The binder covers a surface of ribosomal protein S18-alanine N-acetyltransferase made of several strands, their neighbouring loops and one helix, where acidic and basic side chains lie among nonpolar patches. The binder itself is a 76-residue helical miniprotein. All structures and outcomes here are computed predictions, with no experimental confirmation.

Target: MNSWWFLPSPPVVEEAAPSDHAVLAEIHERSFPSGWGDDDLSALARQPGVTILQARRSSLFGSRSILGFVILRVAADEAEVLTIAVDPRQRQRGVGALLMRHALSRLYADRVASLFLEVDAANAPALALYRRLGFRKVGERRGYYRDSAGDGGALVMRVDLA

Starting binder: PYSLEDRLRAFVMRLFRSAISEDRDEEDLLAELRELARKPSATIRVDGEDETFTSDQTRIIVAIAKEYIKFRQRRA

Here is the predicted structure of the unmutated complex.
Amino acid sequence: MNSWWFLPSPPVVEEAAPSDHAVLAEIHERSFPSGWGDDDLSALARQPGVTILQARRSSLFGSRSILGFVILRVAADEAEVLTIAVDPRQRQRGVGALLMRHALSRLYADRVASLFLEVDAANAPALALYRRLGFRKVGERRGYYRDSAGDGGALVMRVDLA
Amino acid sequence: PYSLEDRLRAFVMRLFRSAISEDRDEEDLLAELRELARKPSATIRVDGEDETFTSDQTRIIVAIAKEYIKFRQRRA
Repeated sequence: MNSWWFLPSPPVVEEAAPSDHAVLAEIHERSFPSGWGDDDLSALARQPGVTILQARRSSLFGSRSILGFVILRVAADEAEVLTIAVDPRQRQRGVGALLMRHALSRLYADRVASLFLEVDAANAPALALYRRLGFRKVGERRGYYRDSAGDGGALVMRVDLA
Repeated sequence: PYSLEDRLRAFVMRLFRSAISEDRDEEDLLAELRELARKPSATIRVDGEDETFTSDQTRIIVAIAKEYIKFRQRRA
């Protein structure tokens, strides 16, 4: 039986350290036209109830890379996703799902009752993931023309964690 | 139980989520909150529920909303 010991380890999710914020900012800038910089991420991390979770991969040769991250804000028994970004240069599939599953598990353990997010209505893969994780649409923000021509505006989605 | 600031922060989160469905400009909402903060009390409706705040509580809501808007311009 052949050994696959050369294959990289599965990614893990962890809290970002302040020294990681520069790399996270690069990922965010590659993902969004108005990306957040290093100082923005540091300011967010200091706000009450804010947590930055990152997906990190290492190889058998000890190298490490950050594949993506999600930022959560908790206030009282509610939480929201401030952003989720997967490095478009990383070809690891399922990083968004890994980040979201970890976020849900953490919020459940912390007794948070619900998580909200906003997602582009045209982002079919993200919508499919969020529905599979138990999110349901609870609102929408229409596009510039206010018509639903298949490329709509943003959807607000919610999952209950009780 | 939750602290006052924590409850007001959750309220701001709910308020801005509700405004998304109304395609409400966030700076216009902030301006409206500032006007309400000048009154001795304000009643604000979110998701069909009214909640009444003192002038001091509304000022805290304005401060939280200003902080909130800074980081809500990016959509996932």

At the outset, binder helix 1 lies along the target's Ala75 to Glu80 and reaches Phe116 and Val156, while helix 3 meets the target's Trp36, Asp40 and Leu44. Each round mutates the binder and compares it with the reference, the best design so far.

Q: Which label fits the prediction for A10L: beneficial, detrimental or neutral?

A: Neutral. Ala10, in helix 1, rests against the target's Ala75, and leucine also reaches Ala76 and Glu78. However, binder Asp6 loses its hydrogen bond to the Ala76 backbone, so gains and losses may cancel. Alanine stays.

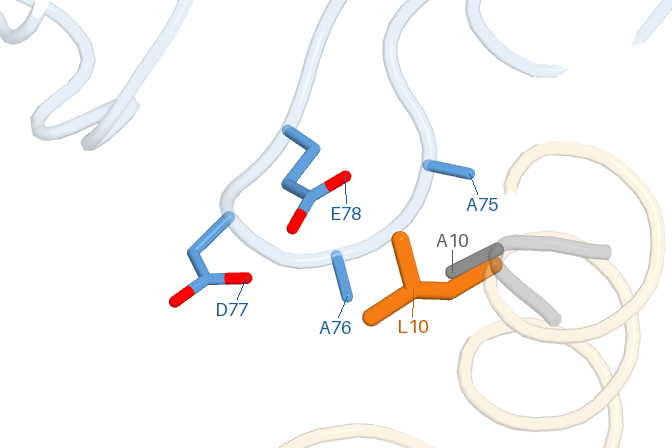
A10L beside Ala75 to Glu78, with the old side chain gray, the new one orange and target residues blue. Dashes in these pictures mark polar contacts in a single prediction; only those that persist from model to model count as bonds in the text.

Q: What's the predicted binding verdict on A10Q?

A: Indifferent: no real change. Glutamine reaches the same target residues as leucine and adds a hydrogen bond to Asp77, while binder Tyr68 loses its bond to the target's Glu80. Position 10 seems to have room for longer side chains without rewarding them, and Ala10 remains.

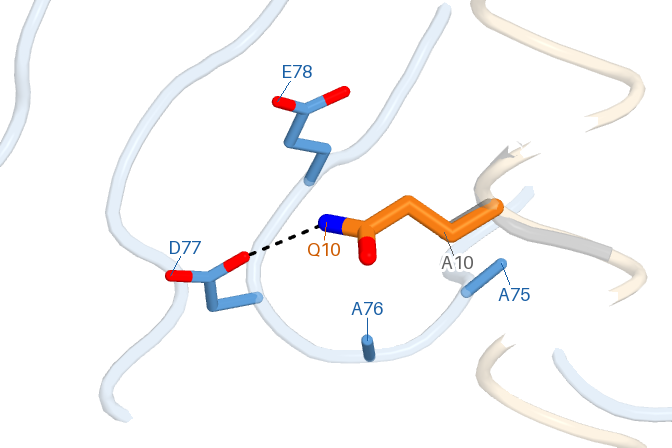
A10Q beside the target's Ala75, Ala76, Asp77 and Glu78.

Q: Is F71R predicted to let the binder engage the target more strongly?

A: No, far less strongly. Phe71, in helix 3, nestles against the target's Trp36, Asp40 and Leu44. With arginine, the binder cannot be placed reliably. A flexible, charged side chain probably suits this largely nonpolar patch poorly, and Phe71 is kept.

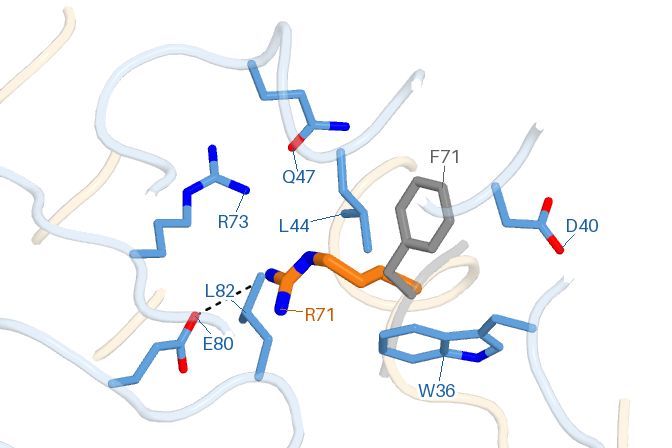
F71R near the target's Trp36, Asp40 and Leu44.

Q: If we introduce Y2M, should we expect the binder to improve?

A: No, expect a steep decline. Tyr2, in the opening loop, lies against the target's Ala76 and Asp77. Methionine leaves the binding arrangement uncertain, perhaps because a flat ring covers this target loop better than a flexible chain. Tyrosine stays.

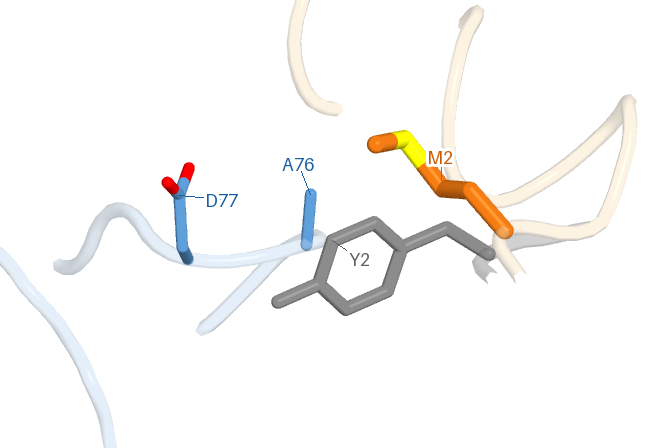
Y2M near the target's Ala76 and Asp77.

Q: Are Y2F and R17V together predicted to be beneficial, detrimental or neutral?

A: Strongly detrimental. Arg17, in helix 1, forms a salt bridge with the target's Glu78 and leans on Phe116. Valine lacks both its reach and its charge, while Y2F removes only a hydroxyl. No dependable complex emerges, and this round cannot separate the two effects. Both are dropped.

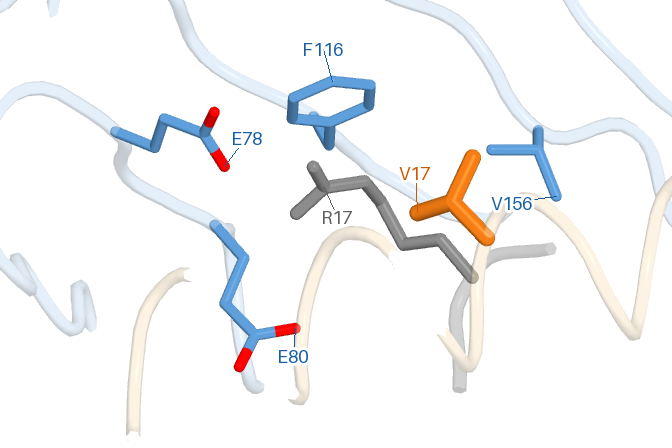
R17V near the target's Glu78, Glu80, Phe116 and Val156.

Q: What's the computed binding verdict on R75N?

A: Indifferent. Arg75, at the end of helix 3, pairs with the target's Glu118, whereas asparagine only grazes it and nearby residues. This salt bridge appears dispensable here, but the reference keeps arginine.

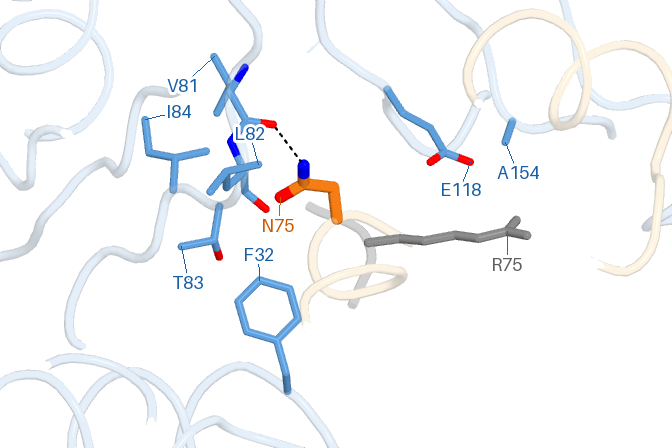
R75N near the target's Phe32, Val81 to Ile84 and Glu118.

Q: Are R14H and E26Y together expected to strengthen the binder's hold?

A: No, they weaken it greatly. In helix 1, Arg14 has a salt bridge to the target's Glu78, while histidine makes no lasting contact. In helix 2, Tyr26 settles against the target's Arg141, which Glu26 only brushes. Binder Arg74 also leaves the target's His28 and Trp36. The lost charge pair is a plausible cause, but neither mutation is tested alone, and neither is kept.

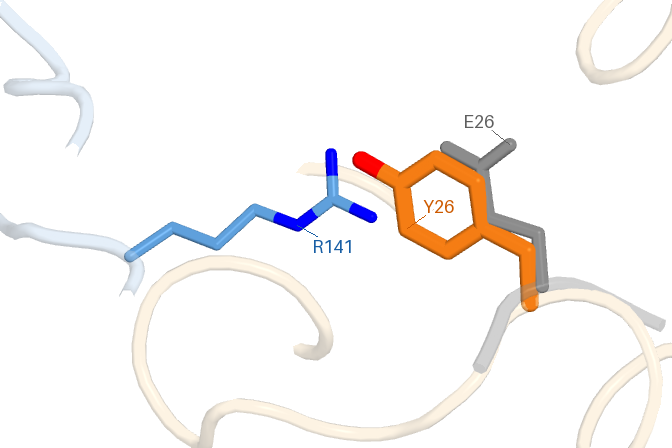
E26Y beside the target's Arg141.

Q: Should we expect an improvement from R17K?

A: No, expect a large decline. Lysine still touches the target's Phe116 but loses the salt bridge to Glu78. Positive charge alone seems insufficient: arginine's longer reach and broad guanidinium group probably let it serve both partners. Arg17 stays.

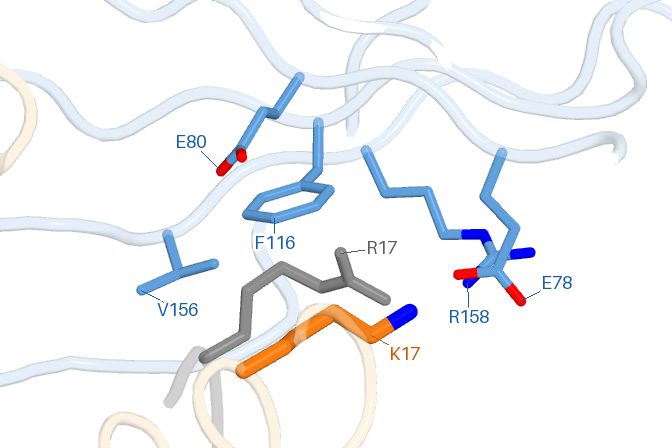
R17K near the target's Glu78, Glu80 and Phe116.

Q: Which predicted label suits R24E: beneficial, detrimental or neutral?

A: Detrimental. Arg24, in the loop after helix 1, only skims the target's Arg141, and glutamate has no persistent partner. The contacts do not explain the decline, and the mutation is discarded.

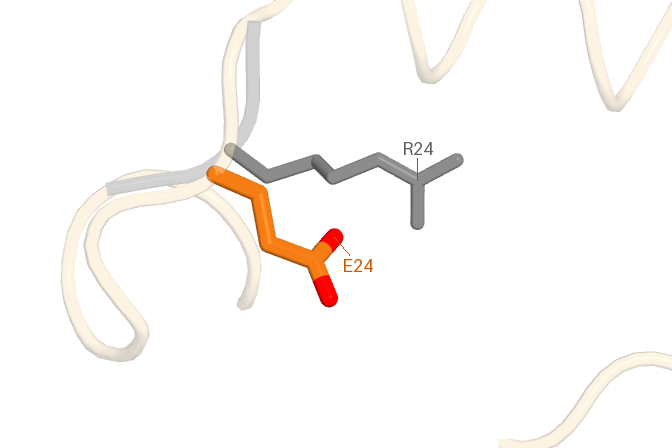
R24E, with no target residue close enough to be drawn.

Q: What's the modelled binding verdict on E67D?

A: Indifferent. Both acids sit in helix 3 and make only glancing contact with the target's Gln47, so shortening the side chain apparently matters little. Glu67 remains.

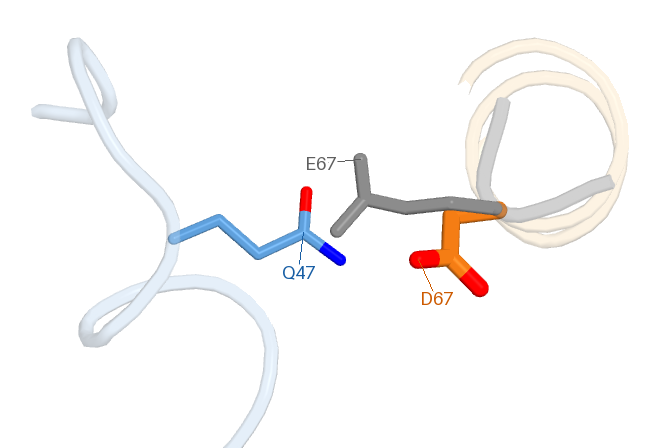
E67D near the target's Gln47.

Q: Will I20F let the binder engage the target more strongly in the prediction?

A: Yes, more strongly. Ile20, in helix 1, contacts the target's Glu118, Arg141 and Val156. Phenylalanine keeps these and extends to Tyr144 and Ala154, suggesting that its ring fills space isoleucine leaves open. Binder Arg17 also gains contact with Val156, and the backbone of binder Arg24 hydrogen-bonds to Arg141. This design becomes the reference.

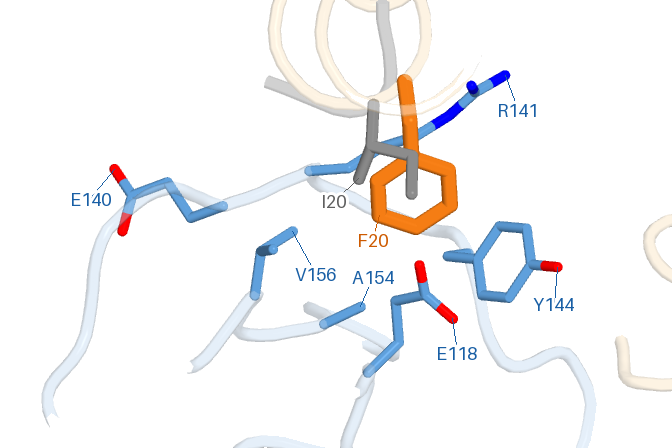
I20F among the target's Glu118, Arg141, Tyr144, Ala154 and Val156.

Q: If we introduce R75H, should we expect a better binder?

A: No, expect a decline. In this reference, Arg75 hydrogen-bonds to the target backbone at Val81 and Leu82 as well as pairing with Glu118. The shorter histidine merely grazes them. These additional bonds may explain why arginine matters more here than when asparagine replaces it in the starting design. Arg75 is retained.

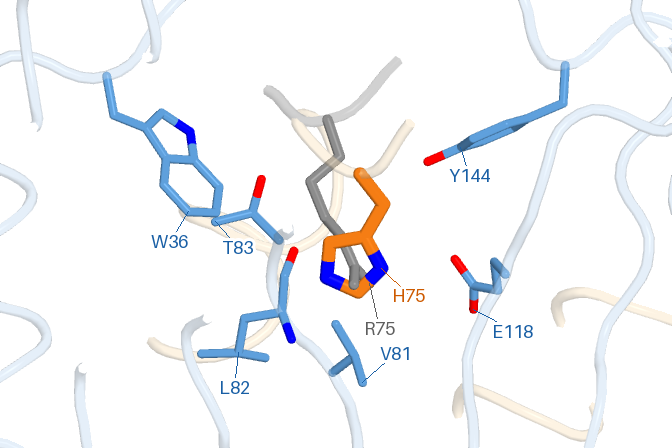
R75H near the target's Val81, Leu82 and Glu118.

Q: Is the pair D23G and Y68N predicted to be beneficial, detrimental or neutral?

A: Beneficial. Glycine, in the loop after helix 1, gives up Asp23's salt bridge to the target's Arg141. In helix 3, Asn68 hydrogen-bonds to the target's Arg73, whereas Tyr68 bonds to Glu80. A more flexible loop or a less crowded helix face could help, but neither mutation can be credited alone. Both enter the reference.

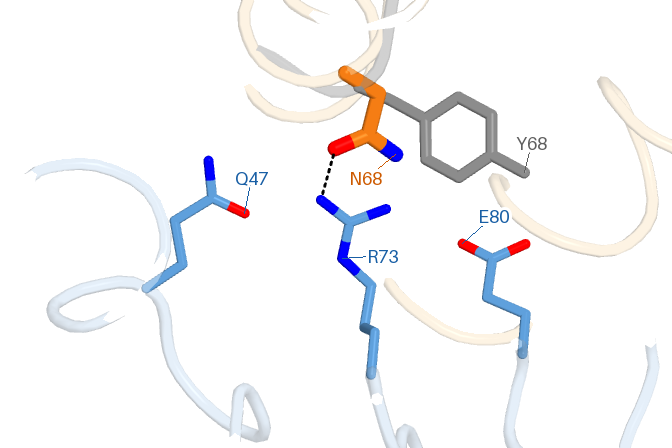
Y68N near the target's Gln47, Arg73 and Glu80.

Q: What's the predicted verdict on R17H?

A: Unfavorable: much weaker binding. Histidine stays against the target's Phe116 and hydrogen-bonds to Glu80 and Glu118, but loses the Glu78 salt bridge and the Val156 contact. As with lysine, the missing link to Glu78 is the likely problem. Arg17 stays.

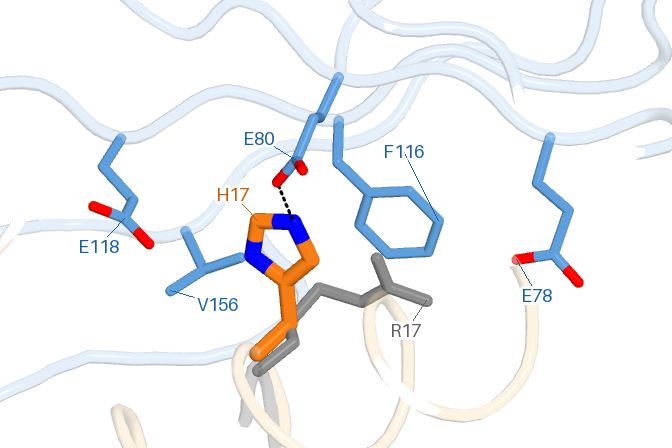
R17H among the target's Glu78, Glu80, Phe116, Glu118 and Val156.

Q: Are R74P and R75H together predicted to tighten the binder's grip?

A: No, it holds about as strongly. At the end of helix 3, proline gives up Arg74's contact with the target's Trp36. Arg75 now only brushes the target's Ser34, Tyr144 and Tyr145, and histidine just skims Ser34. This tip seems to contribute little in the current reference, which is unchanged.

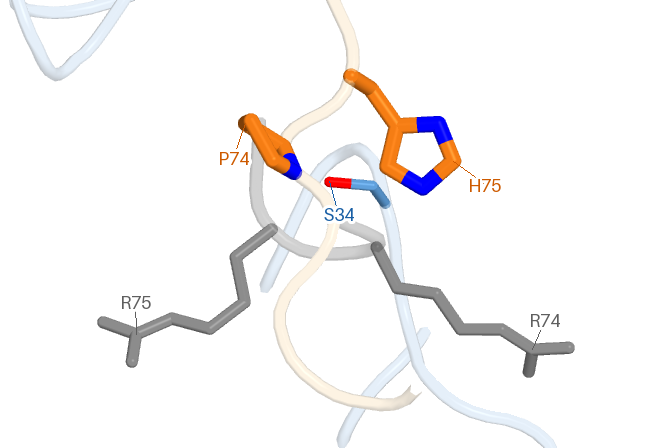
R74P and R75H near the target's Ser34, with the old binder laid onto the new pose.

Q: Should we expect F71H to improve the binder?

A: No, expect no meaningful change. Histidine retains the target's Asp40 and Leu44 but loses Trp36, while binder Arg75 regains contacts at Val81 and Leu82. Set beside F71R, this suggests that the patch accepts a compact ring, even a polar one. Phe71 remains.

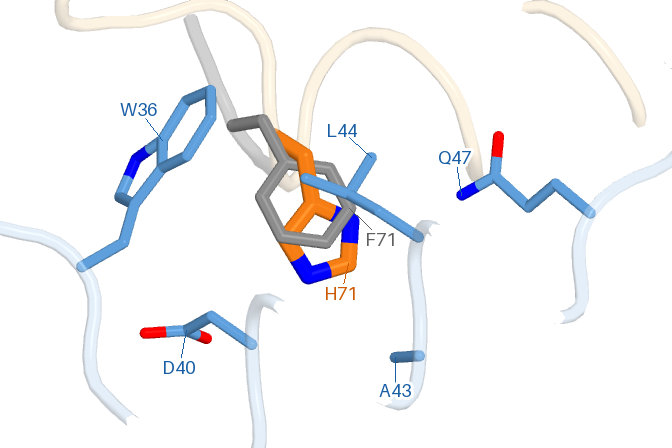
F71H near the target's Trp36, Asp40 and Leu44.

Q: Which label do the predictions give Y2F with R75H: beneficial, detrimental or neutral?

A: Neutral, and neither is adopted. Phe2 keeps tyrosine's contacts with the target's Ala76 and Asp77, and His75 trades arginine's faint contacts for one with Thr83. The ring at position 2 thus seems to matter more than its hydroxyl. That points to R17V as the likelier cause of the earlier decline with Y2F, although the reference differs.

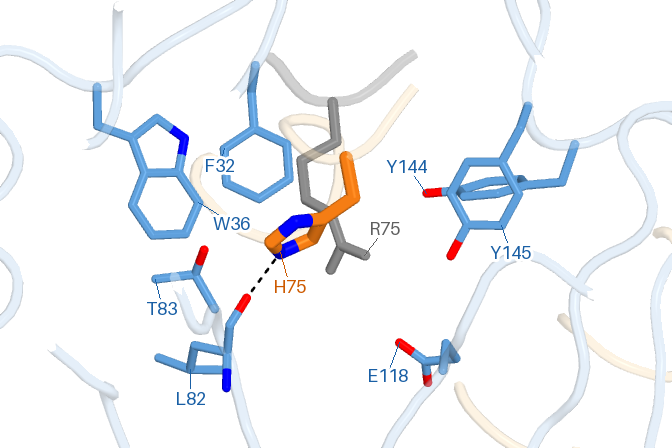
R75H near the target's Leu82, Thr83, Tyr144 and Tyr145.

The best design carries I20F, D23G and Y68N. It is predicted to bind far better than the starting binder, with a confidently modelled interface.

Final binder: PYSLEDRLRAFVMRLFRSAFSEGRDEEDLLAELRELARKPSATIRVDGEDETFTSDQTRIIVAIAKENIKFRQRRA

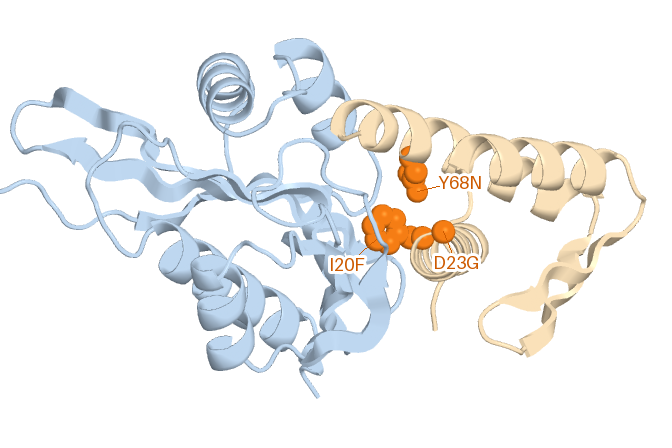
The final complex, with the target pale blue, the binder pale orange and side chains that differ from the start as orange spheres.

For this target, the predictions favor an interface carried by binder helix 1 and supported by rings on either flank. Position 17 calls for arginine, bridging to the target's Glu78 while lying on Phe116, and position 20 prefers phenylalanine to isoleucine against the target's Tyr144, Ala154 and Val156. Rings suit position 2, over the target's Ala76 and Asp77, and position 71, beside its Leu44. Gly23 and Asn68 are favored as a pair. Positions 10 and 67 tolerate the changes tried, while the value of Arg75 depends on the surrounding design.

The predictions argue against lysine or histidine at 17, methionine at 2, arginine at 71 and glutamate at 24. Valine at 17 and the combination of His14 with Tyr26 also look best avoided, though those residues are tested only in paired mutations.